A nanobody against a Termititenax ferric uptake regulation protein

The surface this nanobody covers on its target, a ferric uptake regulation protein from Termititenax, takes in an early helix and the loop after it, a short strand running into an aspartate-rich loop, and part of a late helix. All structures and binding effects described here are computational predictions, not measurements.

Target sequence: MHKTHNNSKQRKAVLEAIRSTDTHPSVRWIHEQVKTKLPGISLGTIYRNIKVCREEGSVVSVGVVNNEERFDGIVEPHPHAVCTKCGRIIDIDDLPEAENIHLSGFTVDKRRTVFYGTCVQCCRAGKNLLAQFGRLRKGFSHN

Starting nanobody: QVQLQESGGGLVQAGGSLRLSCAASGNISSIRFIGWYRQAPGKEREFVAAIVLKDIAIYADSVKGRFTISRDNAKNTVYLQMNSLKPEDTAVYYCASASLGYWGQGTQVTVSS

Structure prediction before any mutation:
């Protein structure tokens, strides 16, 4: 009657996939990883297991990036940085969270710190594109 | 930019032990996650273990209880102690910070029966 053992295997595989990477994966990526171990598992099953993991406190959402919700298996609070060029989400742990934040007329239960910007790889990709553009302009001029 | 260098691979009999090292250099202040992955011939790369933030260790079920990940912050080095090795642990082992796209070149571990 109960399929608790199979559900436990599915949930364990979902959690392991989320914890196996620091990329803050999407449901689609998690589904692809879990399929390598549990063929035939549906996308809906992945979503349901993520919901259970969130309710149990083993997974947190880090927000929506490029219309896909992203998840973290490291549930201890820590800041994140989101690259607005490529959607990469990076953990930050060298910024102490300010504790004594007072908001007049508001009781703060929790805080989430997110920075938005451009990651090093995208900054270098832009410089490489400019170098290639400069090389192309050089090619027109010198060739 | 970060450079990751694995070492410590080799040939070992089943039931034996190896300790892999992943030395990190460069602008390592941004590294929050160092993971070990392995790829056997003809198989997809799979997760083995990771150390995250300061000291949180995460293991794949296939290695839990046999492998131990640790970090020496003074040396910027992550270690993977592999005990009770089995032939199915034979693979090229890579260390990586996957979100930043930094991967080592890999070290071969071969477990003979």
């Amino acid at each position: 009657m109960h399929k608790t053992h199979n559900n436990s295997k599915q949930r364990k595989a979902v959690l392991e996939a989320i914890r196996s990477t620091d990329t803050h994966p999407s449901v689609r990526w998690i589904h692809e990883q879990v399929k390598t171990k549990l063929p035939g598992i549906s996308l809906g099953t992945i979503y349901r297991n993520i919901k259970v993991c969130r309710e149990e406190g083993s997974v947190v959402s880090v927000g929506v990036v490029n219309n896909e919700e992203r998840f973290d298996g490291i549930v201890e609070p820590h800041p994140h940085a989101v690259c607005t060029k490529c959607g990469r989400i990076i953990d930050i742990d060298d910024l102490p969270e300010a504790e004594n934040i007072h908001l007049s007329g508001f009781t703060v239960d929790k805080r989430r710190t997110v920075f938005y910007g451009t990651c090093v790889q995208c900054c270098r990709a832009g410089k490489n594109l400019l170098a290639q553009f400069g090389r192309l302009r050089k090619g027109f001029s010198h060739n | 930019q970060v450079q990751l260098q694995e070492s410590g691979g080799g040939l070992v009999q089943a039931g034996g032990s190896l300790r892999l090292s992943c030395a990190a250099s460069g602008n390592i202040s941004s590294i929050r996650f160092i993971g070990w992955y392995r790829q056997a011939p003809g198989k997809e790369r799979e997760f083995v273990a990771a150390i995250v933030l300061k000291d949180i260790a995460i293991y794949a079920d296939s290695v839990k209880g046999r492998f131990t990940i640790s970090r020496d912050n003074a040396k910027n080095t992550v270690y993977l102690q592999m005990n009770s090795l089995k032939p199915e642990d034979t693979a090229v082992y890579y260390c990586a910070s996957a979100s930043l796209g930094y991967w080592g070149q890999g070290t071969q571990v071969t477990v003979s029966s």

Residues are numbered sequentially along each chain, without an antibody numbering scheme. Mutations are always in the binder, and each step modifies the current lead, the best design so far.

At the start, the binder's CDR1 sets Phe33 against target Ser20, Thr21 and Asp22, and Arg32 against the target's acidic loop. CDR2 reaches target Arg19, Ile74 and His78, while CDR3 meets target Asp22, Thr23, Arg88 and Gln121. The framework adds contacts at the edges.

Step 1. Of the current lead and the Ser99Lys variant, the better predicted binder is the lead, by far. Ser99 in CDR3 lies against target Asp22 and Thr23, hydrogen bonding to Asp22 and, through backbone, to Arg88. With lysine, no reliable complex emerges. A positive charge might seem suited to Asp22, but the long side chain probably lacks room.

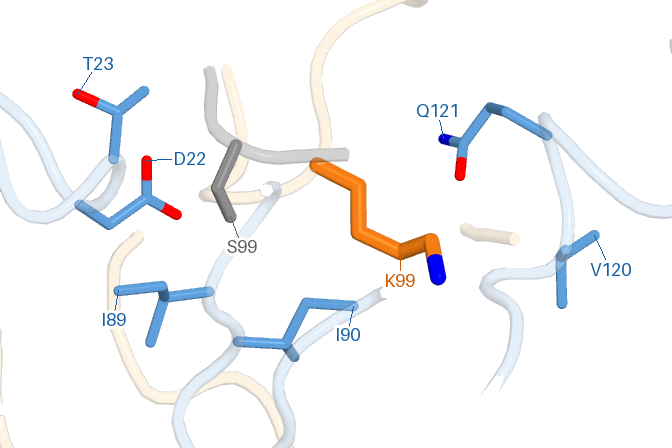
Ser99Lys overlaid on the earlier pose near target Asp22, Thr23 and Ile90, with the old side chain gray, the new one orange and target residues blue. Each close-up shows one of several predicted models, with close polar atoms joined by dashes; some don't hold up in repeat predictions, and the text doesn't count them.

Step 2. Against the current lead, Phe33Trp with Ala98Pro likely wins on binding. In CDR1, Trp33 keeps the phenylalanine's contacts with target Ser20, Thr21 and Asp22, and its larger ring also reaches Ile74. Pro98 in CDR3 only grazes target residues 21 to 23, as alanine did. Wider coverage or a stiffer loop could explain the gain, but neither mutation is tested alone. Both are carried forward.

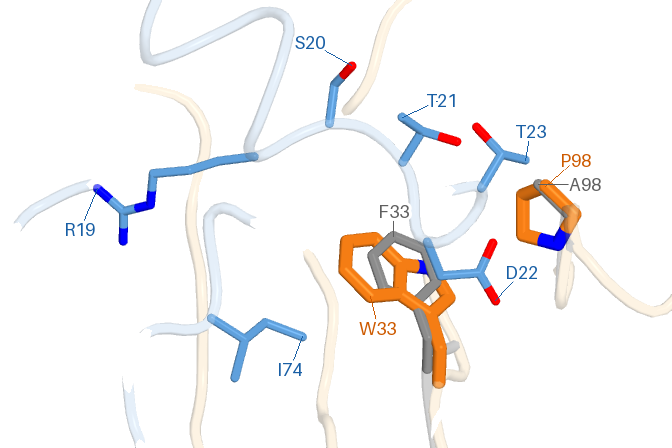
Phe33Trp and Ala98Pro, with target Ser20, Thr21, Asp22, Thr23 and Ile74.

Step 3. Ser99Trp is predicted to strongly disfavor complex formation. Serine's close fit against target Asp22 and Thr23 gives way to a model with no dependable placement of the binder. Tryptophan and lysine share little except size, which suggests a cramped site.

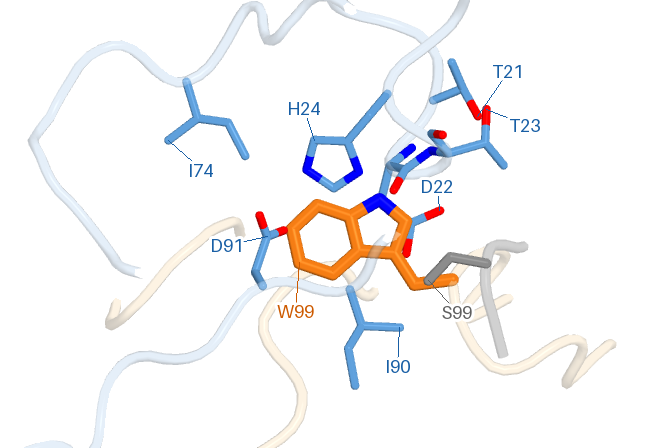
Ser99Trp overlaid on the earlier pose, near target Asp22, Thr23, His24 and Ile90.

Step 4. Between the current lead and Ser99Ala, the prediction favors the variant by a wide margin. Alanine gives up the side-chain hydrogen bond to target Asp22 but keeps the backbone bonds to Asp22 and Arg88 and the fit against Asp22 and Thr23. Binder Pro98 now also rests on Asp22. A snug fit apparently matters more than the hydroxyl, which may be costly to strip of water. This becomes the lead.

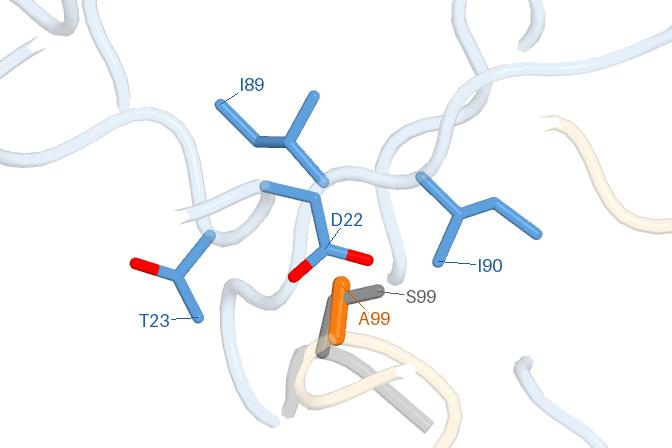
Ser99Ala, with target Asp22, Thr23, Ile89 and Ile90.

Step 5. Ser30Asn with Trp33Glu likely loses heavily to the current lead on binding. The nanobody adopts a different pose, in which Glu33 pairs with target Arg19 and the ring's contacts with Ser20 through Asp22 and Ile74 are gone. Asn30, also in CDR1, loses serine's faint touch on target Asp93. Losing the aromatic surface is a plausible cause, though the two mutations cannot be separated.

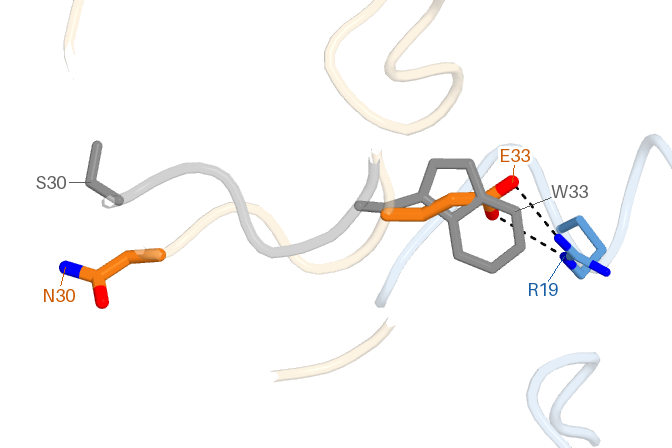
Trp33Glu and Ser30Asn, with the old binder overlaid on the new pose and target Arg19 drawn.

Step 6. Ile58Tyr likely leaves complex formation about unaffected. Ile58 in CDR2 lies against target Arg19 and Ile74. Tyrosine keeps Arg19 and trades the Ile74 contact for a hydrogen bond to the backbone of target Gly73, while binder Leu53 slips off target His78. The changes seem to cancel, and the lead keeps isoleucine.

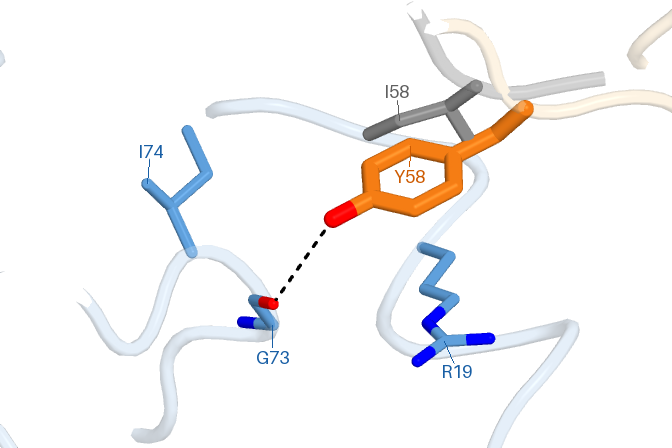
Ile58Tyr, with target Arg19, Gly73 and Ile74.

Step 7. Of the current lead and a variant carrying Arg32Gln and Ile56Val, the lead is predicted to bind far better. In the lead, Arg32 runs along target Asp91 through Asp93 and forms a salt bridge with Asp93, while Ile56 in CDR2 leans on target Glu76. The variant cannot be placed with any certainty. It removes a charge and shortens a nonpolar side chain, and either could be responsible.

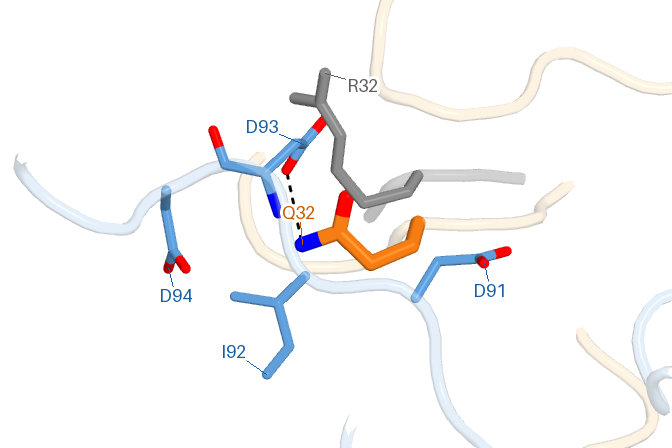
Arg32Gln, with target Asp91, Ile92, Asp93 and Asp94.

Step 8. Against the current lead, Ser30Ala with Ile58Leu likely loses badly on binding. Ser30 only brushes target Asp93, and Ile58 contacts Arg19 and Ile74, yet these conservative swaps leave no trustworthy binding arrangement. The contacts do not explain so large an effect, particularly since position 58 accepts tyrosine.

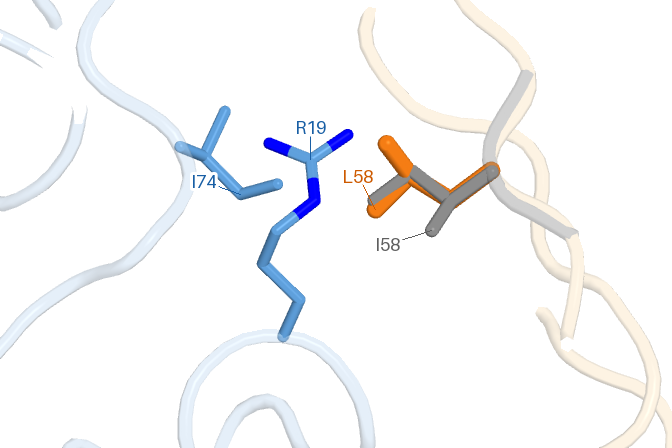
Ile58Leu overlaid on the earlier pose, near target Arg19 and Ile74.

Step 9. Ile56Phe likely disfavors complex formation. Isoleucine's contact with target Glu76 disappears, and the ring merely skims Arg19. Binder Arg32 gains target His78 but loses its salt bridge to Asp93, and both Trp33 and Leu53 part from target Ile74. The bulkier residue seems to disturb its neighbors without finding a good seat itself.

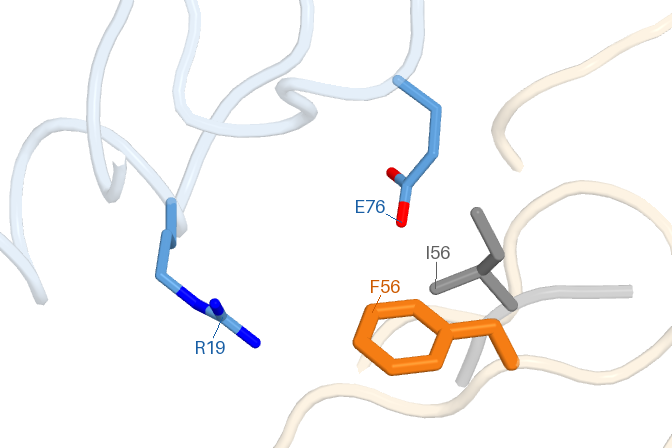
Ile56Phe, with target Arg19 and Glu76.

Step 10. Between the current lead and Leu100Asn, the better predicted binder is the lead. Leu100 in CDR3 covers target Ile90 and makes a backbone hydrogen bond with Gln121. Asparagine loses that bond and hardly reaches Ile90, although binder Ser97 picks up a hydrogen bond to target Asp22. A polar amide is probably a poor partner for this hydrophobic spot.

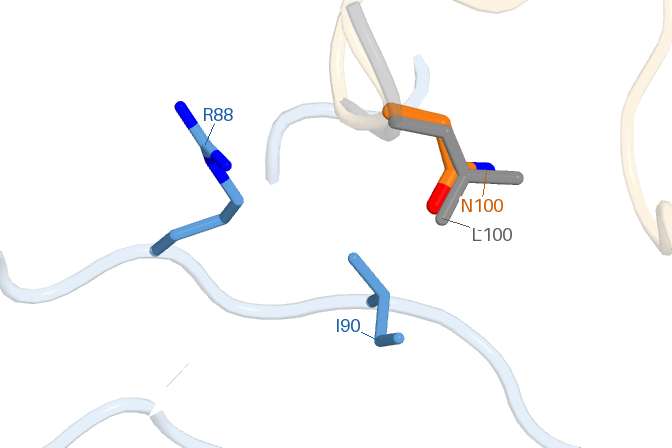
Leu100Asn, with target Arg88 and Ile90.

Step 11. Ser97Glu likely loses to the current lead by a large margin on binding. Ser97 in CDR3 sits just within reach of target Asp22, and with glutamate the model settles on no credible complex. A longer, negative side chain beside an aspartate may bring both crowding and repulsion.

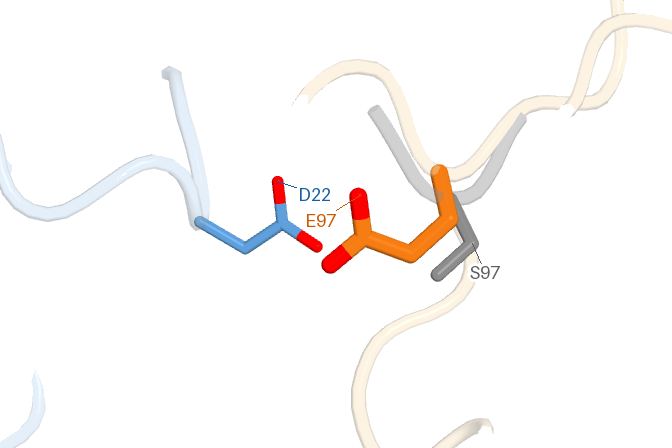
Ser97Glu overlaid on the earlier pose, near target Asp22.

Step 12. Trp33Arg is expected to strongly disfavor complex formation. The ring's broad contact with target Ser20 through Asp22 and Ile74 is given up, and the arginine variant has no well-defined position on the target. Although Asp22 is nearby, this site appears to want a flat aromatic surface more than a countercharge, which also fits the glutamate result.

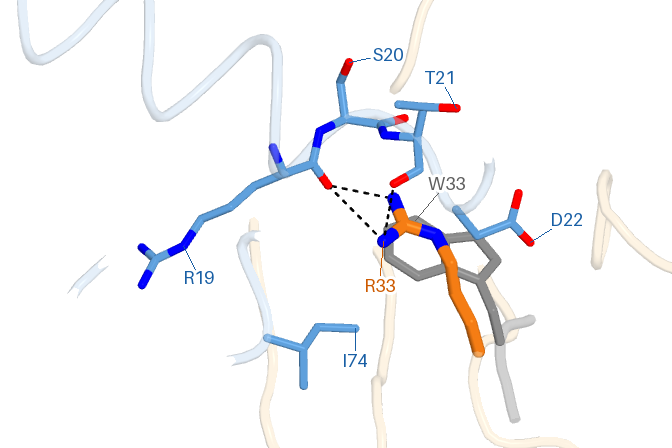
Trp33Arg, with target Arg19, Ser20, Thr21, Asp22 and Ile74.

Step 13. Of the current lead and Leu53Lys, the better predicted binder is the variant. This CDR2 position exchanges contacts with target Ile74 and His78 for a salt bridge to Asp94. Binder Arg32 leaves target Ile92 to lie against His78 and hydrogen bond with it, while Trp33 and Ile58 lose Ile74. Matching the acidic loop's charge apparently outweighs the lost nonpolar contacts. Lys53 is carried forward.

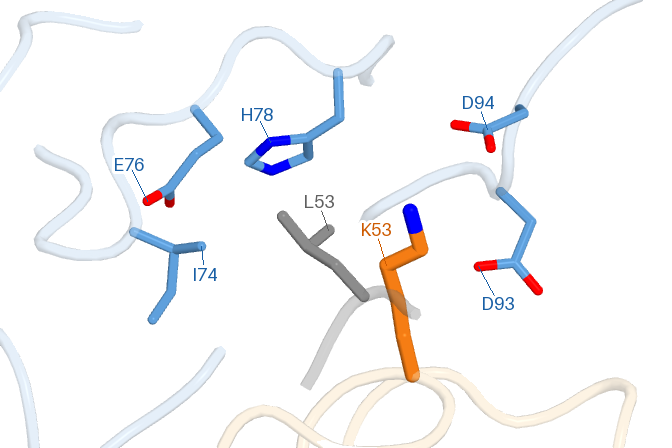
Leu53Lys, with target Ile74, His78, Asp93 and Asp94.

Step 14. Against the current lead, Lys54Gly likely loses heavily on binding. Neither residue at this CDR2 position has a lasting contact with the target, but binder Arg32 loses its hydrogen bond to target His78. The effect may be indirect, through a looser loop or less positive charge near an acidic surface.

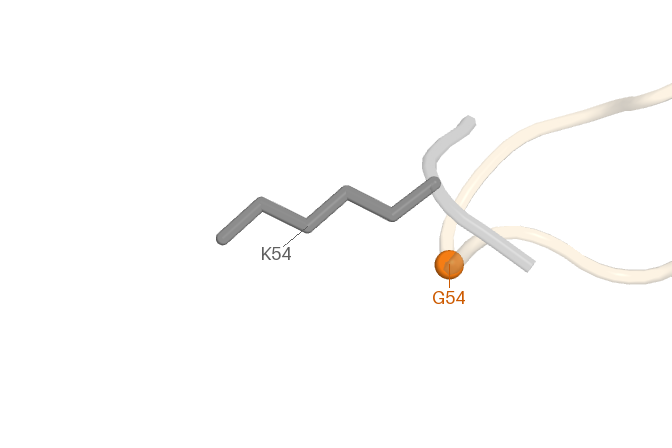
Lys54Gly, with the old binder overlaid on the new pose and no target residue close enough to draw.

Step 15. Lys54Gly together with Asp55Val likely disfavors complex formation, though less severely than Lys54Gly alone. Neither CDR2 position engages the target before or after, so contacts offer no explanation. Removing Asp55 restores the loop's net charge, which might soften the loss.

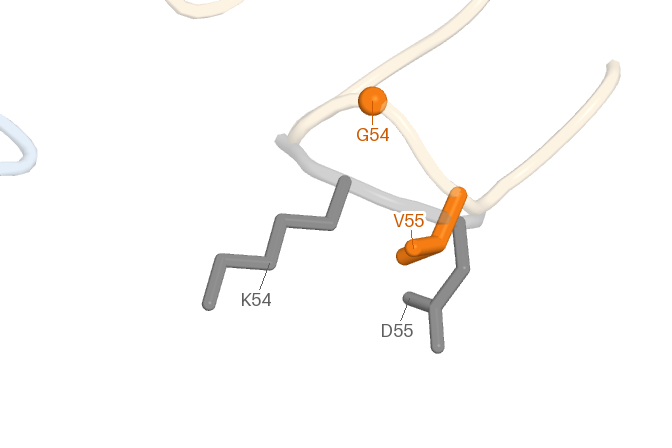
Lys54Gly and Asp55Val, with no target residue close enough to draw.

Step 16. Between the current lead and Asp55Val alone, the prediction favors the lead by far. Asp55 holds no persistent contact with the target, yet the valine variant has no convincing bound arrangement. Net charge alone therefore cannot explain these CDR2 results. Loop shape may matter, although it is unclear why the paired mutations cost less than either one.

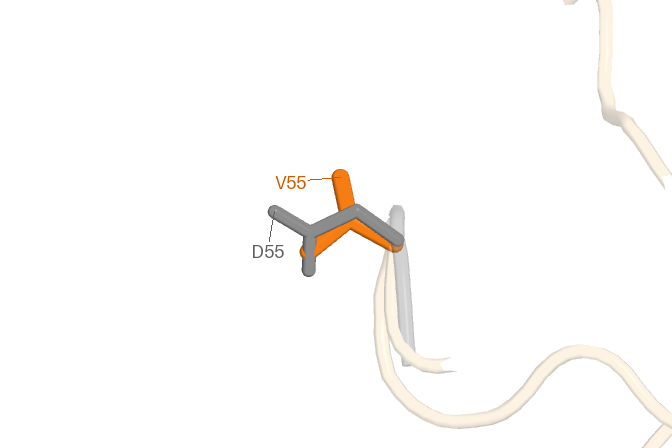
Asp55Val overlaid on the earlier pose, with no target residue close enough to draw.

Step 17. Against the current lead, Arg32His likely ties on binding. Arg32 now forms salt bridges with target Asp91 and Asp93 and a hydrogen bond with His78. Histidine retains only a close contact with Asp91, but binder Lys54 gains a salt bridge to target Glu76, which may compensate. The lead keeps arginine.

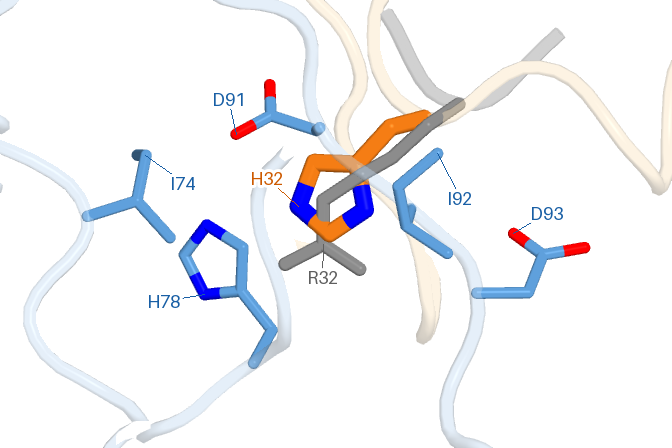
Arg32His, with target His78, Asp91, Ile92 and Asp93.

The best design overall is the lead from step 13, carrying Phe33Trp, Leu53Lys, Ala98Pro and Ser99Ala. It is predicted to bind far better than the starting nanobody, with a confidently modelled interface.

Final nanobody: QVQLQESGGGLVQAGGSLRLSCAASGNISSIRWIGWYRQAPGKEREFVAAIVKKDIAIYADSVKGRFTISRDNAKNTVYLQMNSLKPEDTAVYYCASPALGYWGQGTQVTVSS

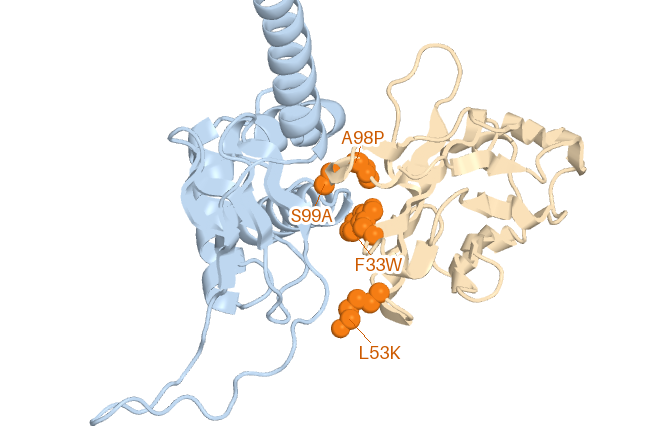
The whole final complex, with the target pale blue, the binder pale orange and side chains that differ from the start as orange spheres.

The predictions favor a close fit around target Ser20 through Thr23. That means an aromatic residue at binder position 33 and a very small one at 99, where alanine does best and backbone hydrogen bonds reach target Asp22 and Arg88. Trp33 and Pro98 are supported as a pair. Next door, binder position 100 prefers hydrophobic leucine over target Ile90.

At the target's acidic loop, the predictions favor lysine at binder position 53, facing Asp94, and arginine at 32, facing Asp91 and Asp93, although histidine does about as well there. Isoleucine or tyrosine at binder position 58 suits target Arg19. The framework contacts, never varied, join binder Gln1 to target Arg124, Tyr37 and Phe47 to Ser20, and Asp61 to Lys12, though Asp61 also lies near the like-charged target Glu16.

In the binder, the predictions argue against bulk at 99, a charged residue at 33, glutamate at 97, asparagine at 100 and phenylalanine at 56. They also favor retaining Lys54 and Asp55, which appear to matter even without steady contacts of their own.